# Designing a minibinder against Campylobacter YhbN

The target is the cell envelope biogenesis protein YhbN from Campylobacter, or possibly one domain of it.

Target sequence: MDRARKAIGTLLVFCFLPLFAEQVEVNADNFFADESKFMGEFSGKVKITKGKDVLMADKVIIYFDAKKNPTKYVASGNAKFRVFIKNKTYDGSGSELVYEPAPNLYTINGNGFLHEIESDKKVYGEKITVNQNSGTYNVNSGKKEPVKFIFQVEDKK

Starting binder, 94 residues: DLLEEALEEIRELLRRRNNGEITEEEFIRELRRILRRFLEEMVREFGAARARLFIFRSKDRILIIFRAERPFDGSFAIEIEGDRLRLLRVARRQ

Predicted complex (target, then binder):
């Protein structure tokens, strides 16, 4: 293997880079996948795992670009996730959850709820975005639908 | 060659499941281990960048998709359905 990049001097710089591999597992009752279009639709008790991150929903559609990289995950129906960002744990839920790998961005659309577990911060909104790279979030809603059931569990203490 | 080695391991694992030597849970656990090792070896030995492994699983069907952008823009897909394994795509540059 004369072209083994990690054995060549210039490629030694790349050997110092962290692992860029990822493994995504999707479990569902049914799935339809079109390899030529790289689009997958999963339905029935869908659970997606990537490392410690988990997303669950009734239905998930995964979209791919022309280079066959995943560009968007769209989860709907009892959609919720738990993700870990910089030693913080976030639970999220809403009508639709969108994950975009390139910007590493989670978007909660419709009756959005986000809970930063360690600080006990809770956010409600019609659109909540969470940047997994920075651990920051933004709430974008002039029209709010209250999602109080999670706060009331905490208030019973 | 790494792919051929992984395929041989998966075929043997599938034969053991089909013969009742291991349970479905044991099959899936070992399959994940084989695929994780393949992914790690591709990165370590070939400097694969942006390498991704997808395992799509339902009742009796498993679809495995590997993608990497370097050292070559390549992919393959493996389908396991019932007692059969099929290599669906082998692309070295796409």
């Amino acid at each position: 293997m004369d072209r083994a990049r990690k054995a060549i001097g210039t490629l030694l710089v790349f050997c110092f880079l962290p692992l860029f591999a990822e493994q995504v597992e999707v479990n569902a009752d049914n799935f339809f996948a079109d390899e030529s279009k790289f689009m997958g639709e999963f339905s029935g008790k869908v659970k997606i795992t990537k490392g410690k991150d988990v997303l669950m929903a009734d239905k998930v559609i995964i979209y791919f670009d022309a280079k066959k990289n995943p560009t968007k995950y769209v989860a709907s129906g009892n959609a919720k996730f738990r993700v870990f960002i910089k030693n913080k744990t976030y639970d999220g839920s809403g009508s639709e959850l969108v994950y975009e790998p390139a910007p590493n961005l989670y978007t909660i659309n419709g009756n959005g709820f986000l809970h930063e577990i360690e600080s006990d911060k809770k956010v409600y909104g019609e659109k909540i975005t969470v940047n997994q790279n920075s651990g920051t979030y933004n709430v974008n809603s002039g029209k709010k639908e209250p999602v109080k059931f999670i706060f009331q569990v905490e208030d019973k203490k | 060659d790494l792919l051929e080695e992984a395929l041989e391991e998966i075929r043997e694992l599938l034969r053991r499941r089909n013969n009742g030597e291991i349970t479905e849970e044991e099959f899936i656990r070992e399959l994940r281990r084989i695929l994780r090792r393949f992914l790690e070896e591709m990165v370590r030995e070939f400097g694969a960048a942006r390498a991704r492994l997808f395992i799509f699983r339902s009742k009796d069907r498993i679809l495995i998709i590997f993608r990497a952008e370097r050292p070559f823009d390549g992919s393959f897909a493996i389908e396991i359905e019932g007692d059969r394994l099929r290599l669906l795509r082998v692309a070295r540059r796409q």

In the starting design, the binder's first strand pairs with the target's strand from E22 to A28 through backbone hydrogen bonds. Its side chains meet target V24, V26, F31, F42, F64 and P70. The binder's second helix lies by the start of that target strand, and its second strand lies near target F31 and the K67–P70 loop.

All structures and outcomes here are computed predictions, not laboratory measurements. Every substitution is in the binder, and each step builds on the best design so far.

## Step 1: F46L/R67H

Binder F46, in the second helix, has no consistent target contact. R67, in the second strand, only grazes target K68. Where does F46L/R67H land relative to the starting design?

Result: On par in predicted binding, so neither substitution is kept.

H67 rests against target K67 and hydrogen-bonds to its backbone, binder L39 picks up target E22, and L46 stays out of contact. The added contacts bring no evident benefit.

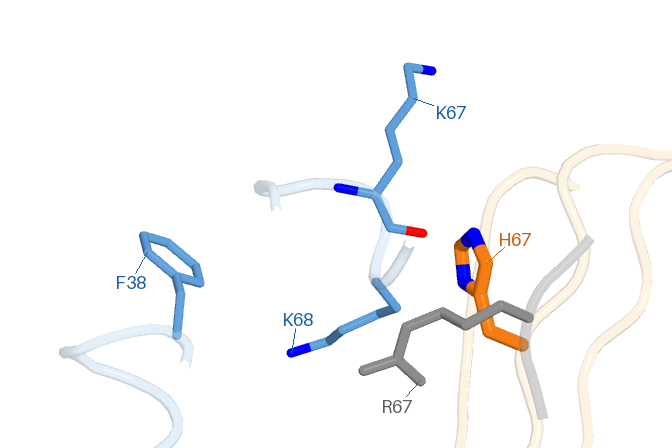
Binder R67H near target F38, K67 and K68, with the old side chain gray, the new one orange and target residues blue. These views use one predicted model apiece and draw its polar contacts as dashes; only those that persist from model to model count as bonds in the text.

## Step 2: A49E/R52I

Binder A49 sits in a loop, without regular target contact. R52, in the first strand, forms a salt bridge with target E22 and a hydrogen bond with N69. Should you prioritize A49E/R52I when choosing binders to make?

Result: Yes, predicted binding rises. Both substitutions carry forward.

The binder shifts, and I52 lies against target E22, V24 and P70, while E49 brushes F20. Binder L39 gains target E22, and binder V43 leaves target L19. Isoleucine probably suits the nonpolar V24 and P70 better than arginine, though this step cannot separate the two substitutions.

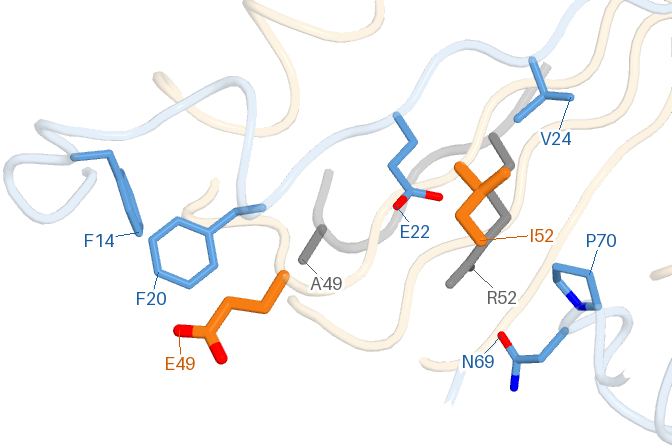
Binder A49E/R52I with target F20, E22, V24, N69 and P70.

## Step 3: L39Q/R93L

Binder L39, in the second helix, covers target A21, E22 and Q23. R93, near the chain's end, has no lasting contact. Does L39Q/R93L retain, exceed or fall short of the binding of the best design so far?

Result: It is predicted to fall short, and is dropped.

Q39 keeps target A21 and hydrogen-bonds to the E22 backbone, but the pose moves and both it and binder I55 lose target Q23. L93 remains out of contact. The hydrogen bond may be a poor trade for nonpolar packing, although R93L could also contribute.

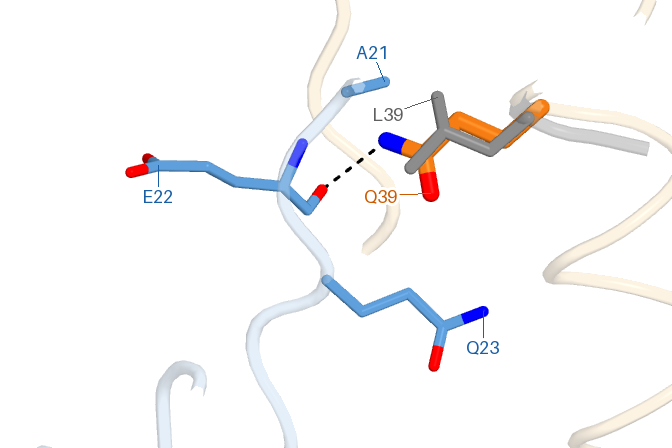
Binder L39Q beside target A21, E22 and Q23.

## Step 4: R61I

Binder R61, in the second strand, lies against target F31. Does R61I help, hurt or make no difference?

Result: It badly hurts predicted binding. R61 stays.

No reliable bound arrangement emerges, so the new contacts are unknown. Arginine's long side chain and flat, charged tip can lie over an aromatic ring, which a short, branched isoleucine may be unable to reach.

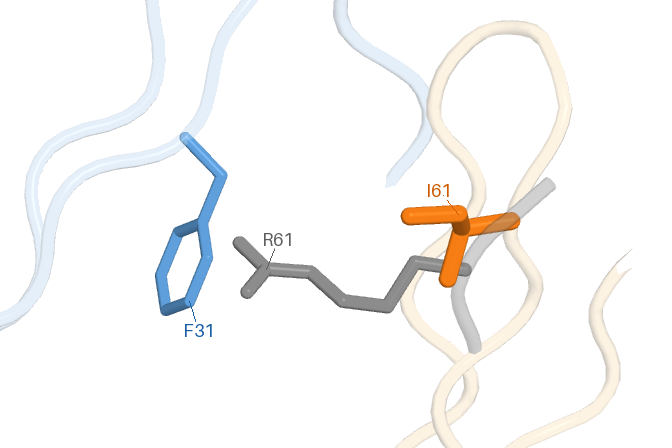
Binder R61I next to target F31.

## Step 5: R67N

In the current pose, binder R67 presses on target K67 and K68 and hydrogen-bonds to N69 and the K67 backbone. If built, would R67N beat the best design so far?

Result: Most likely yes, according to the prediction. N67 is adopted.

Asparagine keeps those hydrogen bonds and the K68 contact. The pose adjusts, and binder S58 gains a hydrogen bond to the target's D29 backbone. Removing a positive charge beside lysines may help, but histidine brought no gain in step 1's different background, so size and geometry probably matter too.

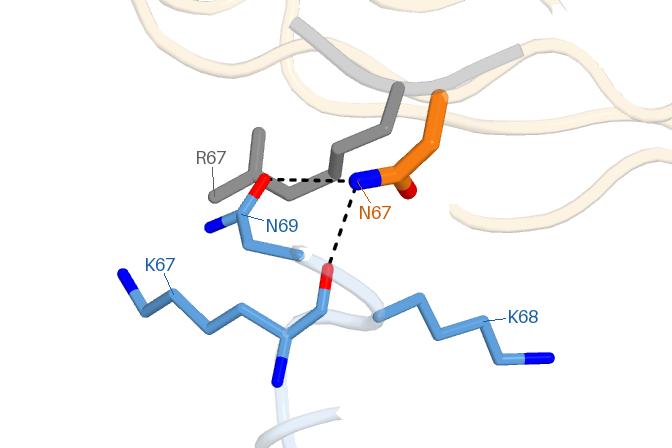
Binder R67N with target K67, K68 and N69.

## Step 6: F54W

Binder F54, in the first strand, sits against target V24, F64 and P70. Where does F54W land relative to the best design so far?

Result: Above it in predicted binding. W54 carries forward.

Tryptophan holds the same partners and also reaches target V26 and I62, so its larger ring probably fills this hydrophobic patch more completely. Elsewhere, binder F56 loses target F31, and binder R89 loses both a salt bridge with target E35 and an unfavorable approach to K68.

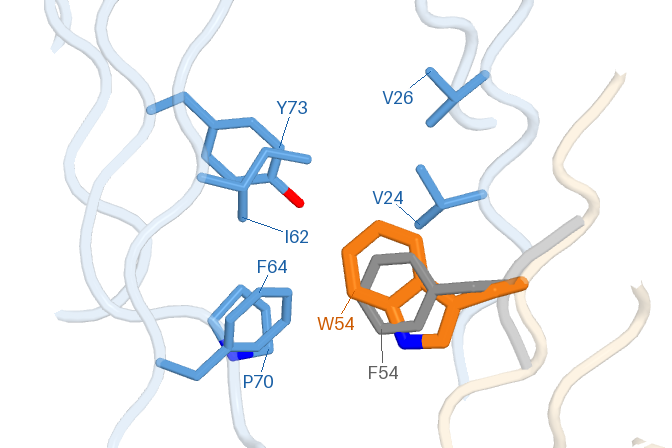
Binder F54W among target V24, V26, I62, F64, P70 and Y73.

## Step 7: R86E

Binder R86, in the fourth strand, makes no sustained contact with the target. Should you prioritize R86E?

Result: There is no particular reason to, as predicted binding is about the same. R86 stays.

E86 also stays clear of the target, which likely explains why reversing the charge matters little. Binder F56 and S58 gain contact with target F31, to no apparent advantage.

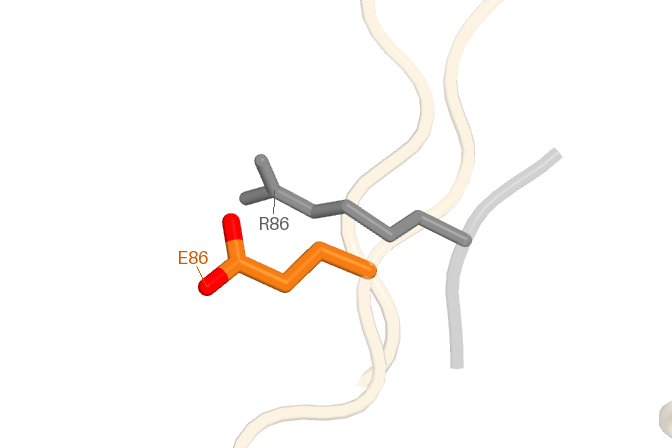
Binder R86E, with no target residue close enough to draw.

## Step 8: I52S/S75P

Binder I52 now rests on target P70. S75, in the third strand, just brushes target K68. Does I52S/S75P retain, exceed or fall short of the binding of the best design so far?

Result: It falls far short in the prediction, and is discarded.

The variant has no dependable pose. Serine removes nonpolar bulk at the interface, while proline lacks a backbone NH and can disrupt a strand. Either or both could be responsible.

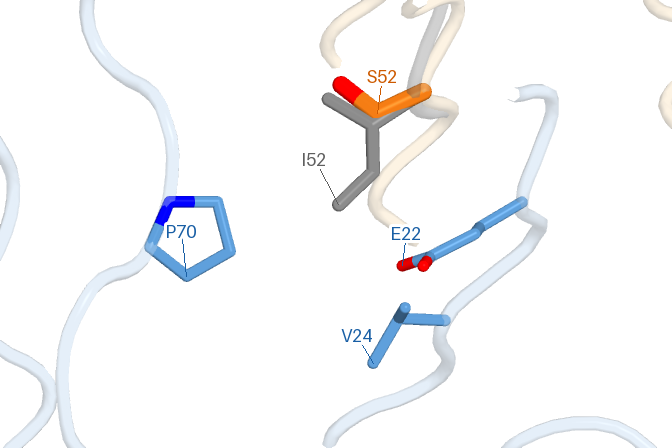
Binder I52S, laid onto the earlier design's pose, with target E22, V24 and P70.

## Step 9: R50H

Binder R50, in the loop before the first strand, lightly touches target F20 and N69. Is R50H helpful, harmful or neutral?

Result: Neutral for predicted binding. R50 remains.

Histidine makes the same glancing contacts, suggesting that this peripheral position depends little on arginine's length or charge.

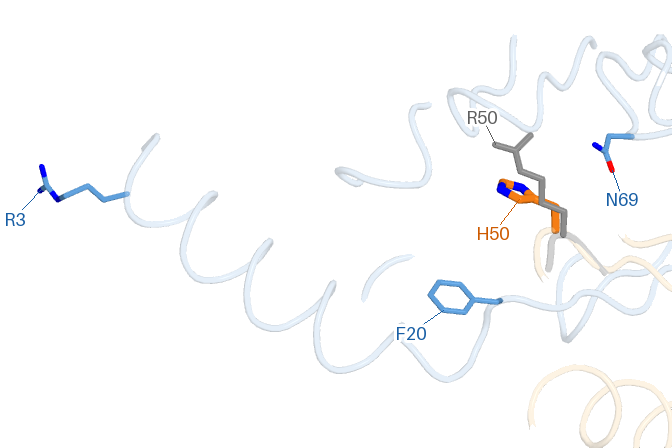
Binder R50H near target R3, F20 and N69.

## Step 10: R57T

Binder R57, in the first strand, lies across target E25 and N27, with a salt bridge to E25 and a hydrogen bond to N27. Its backbone pairs with target V26 and A28. If built, would R57T beat the best design so far?

Result: Probably not; it is predicted to bind less well. R57 stays.

Threonine preserves the backbone pairing and the N27 hydrogen bond but loses the salt bridge and the packing. Binder W54 gains target Y73, and binder R89 returns to target E35 and K68. Threonine is probably too short to cover E25 and N27.

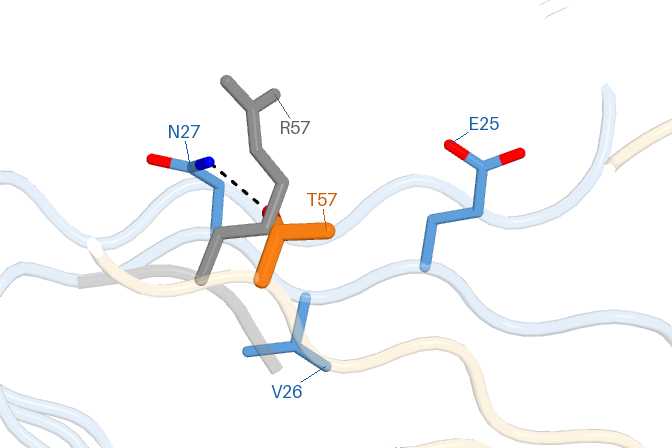
Binder R57T with target E25, V26 and N27.

## Step 11: I52T

Binder I52, in the first strand, leans on target P70. Where does I52T land relative to the best design so far?

Result: Far below it in predicted binding. I52 is retained.

The pose changes, and T52 loses target P70 and only skims E22 and V24. Threonine is branched like isoleucine but smaller and polar. This substitution stands alone, so it supports the inference from steps 2 and 8 that position 52 needs hydrophobic bulk.

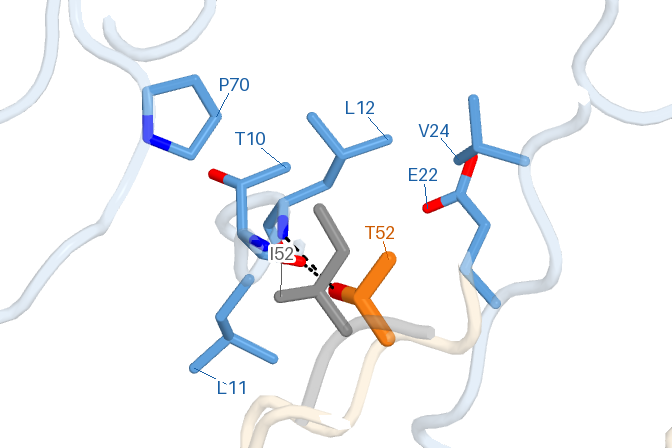
Binder I52T with target E22, V24 and P70 among the surrounding residues.

## Step 12: K59N

Binder K59, in the loop after the first strand, grazes target A28 and D29. Should you prioritize K59N?

Result: There is no particular reason to; expected binding hardly changes. K59 stays.

N59 makes only slight contact with target D29. Despite their opposite charges, the lysine and aspartate apparently contribute little as a pair.

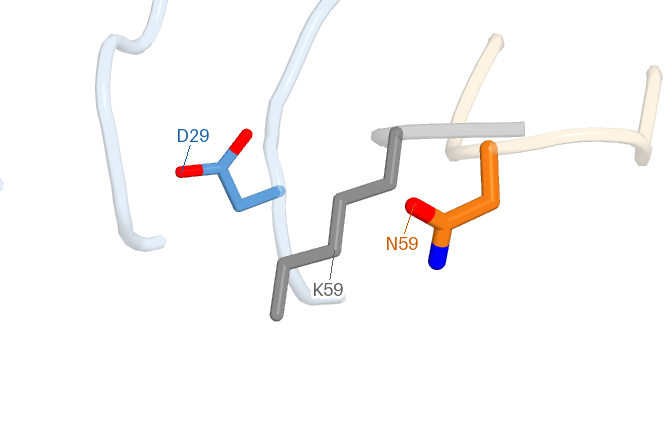
Binder K59N beside target D29.

## Step 13: A48Y/L53H

Binder A48, in a loop, has no persistent target contact. L53, in the first strand, rests on target Q23 and pairs through its backbone with E22 and V24. Does A48Y/L53H retain, exceed or fall short of the binding of the best design so far?

Result: Predicted binding falls well short, and both are dropped.

No convincing complex is found. A polar histidine may unsettle the packing around the paired strands, but the bulky tyrosine could also be the cause.

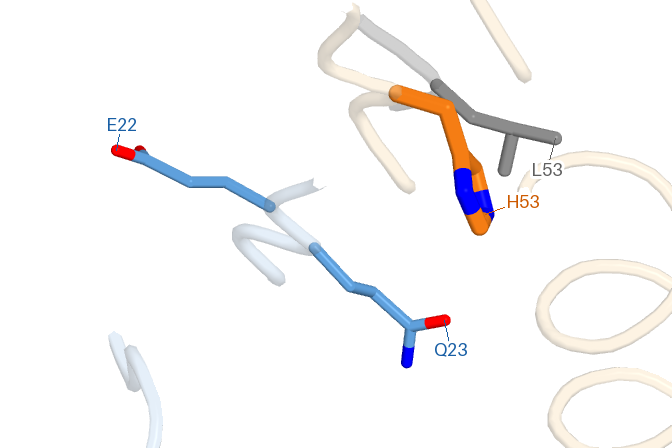
Binder L53H with target E22 and Q23.

## Step 14: F56I/S58L

Both positions lie in the binder's first strand. F56 contacts target V26 and F42, and S58 hydrogen-bonds to the backbone of target A28 and D29. Does F56I/S58L help, hurt or make no difference?

Result: It helps predicted binding. Both substitutions carry forward.

I56 keeps the same partners, while L58 trades the hydrogen bonds for packing on target A28, N30 and F31. Binder K59 settles against target D29. Binder R57 loses its packing on target E25 but keeps the salt bridge, and binder N67 loses its hydrogen bond to target K67. Added nonpolar contact around F31 is a plausible explanation, but neither substitution is tested alone.

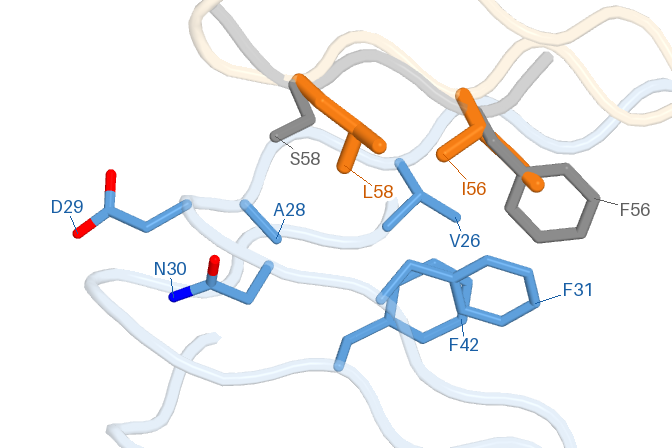
Binder F56I/S58L with target V26, A28, D29, N30, F31 and F42.

## Step 15: V43A/R57F

Binder V43, in the second helix, grazes target A21. R57 forms a salt bridge with target E25, rests on N27 and pairs with the V26 and A28 backbone. If built, would V43A/R57F beat the best design so far?

Result: Probably not; they are predicted to be even. Neither substitution is kept.

A43 brushes target L19 and A21. F57 keeps the backbone pairing and covers target E25 and N27 without a salt bridge. Alongside step 10, this suggests that reach matters more than charge at position 57, though V43A could mask an effect.

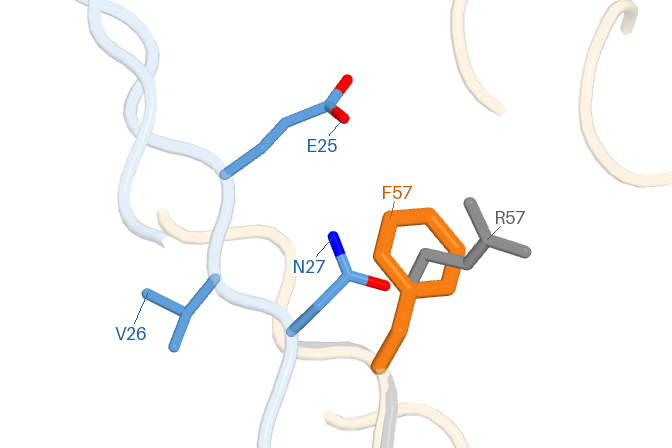
Binder R57F with target E25, V26 and N27.

## The best design

The overall best comes from step 14 and carries A49E/R52I/F54W/F56I/S58L/R67N. It is predicted to bind far better than the starting design, with a confidently modelled interface.

Final binder sequence: DLLEEALEEIRELLRRRNNGEITEEEFIRELRRILRRFLEEMVREFGAERAILWIIRLKDRILIIFNAERPFDGSFAIEIEGDRLRLLRVARRQ

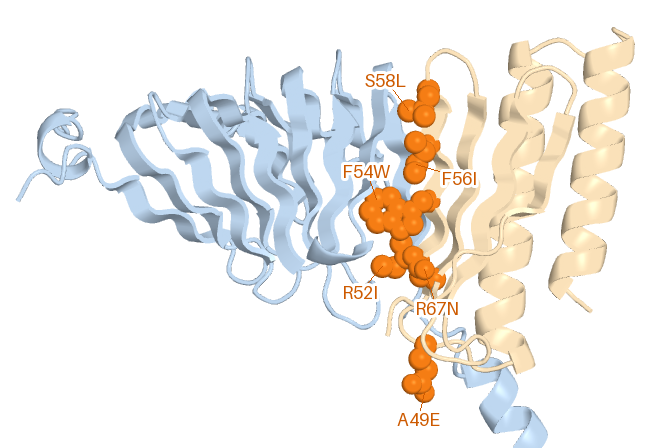
The whole final complex, with the target pale blue, the binder pale orange and side chains that differ from the start as orange spheres.

## What this target wants from a binder

The predictions favor a binder strand, positions 51 to 57, paired with the target backbone from F20 to A28 and backed by hydrophobic side chains. They favor isoleucine at binder 52 against target P70, and tryptophan at 54 against target V24, V26, I62, F64 and P70. Isoleucine at 56 and leucine at 58, favored as a pair, extend that packing to target F42 and F31.

Around this core, they favor a long or large side chain at binder 57 over target E25 and N27, arginine over isoleucine at 61, and a small, neutral asparagine at 67 by the target's lysine-bearing loop. The tested changes at binder 50, 59 and 86 make little predicted difference.

The predictions argue against small polar residues at binder 52 and threonine at 57. Less certainly, because each comes with a second substitution, they argue against polar replacements for L39 or L53 and proline at 75.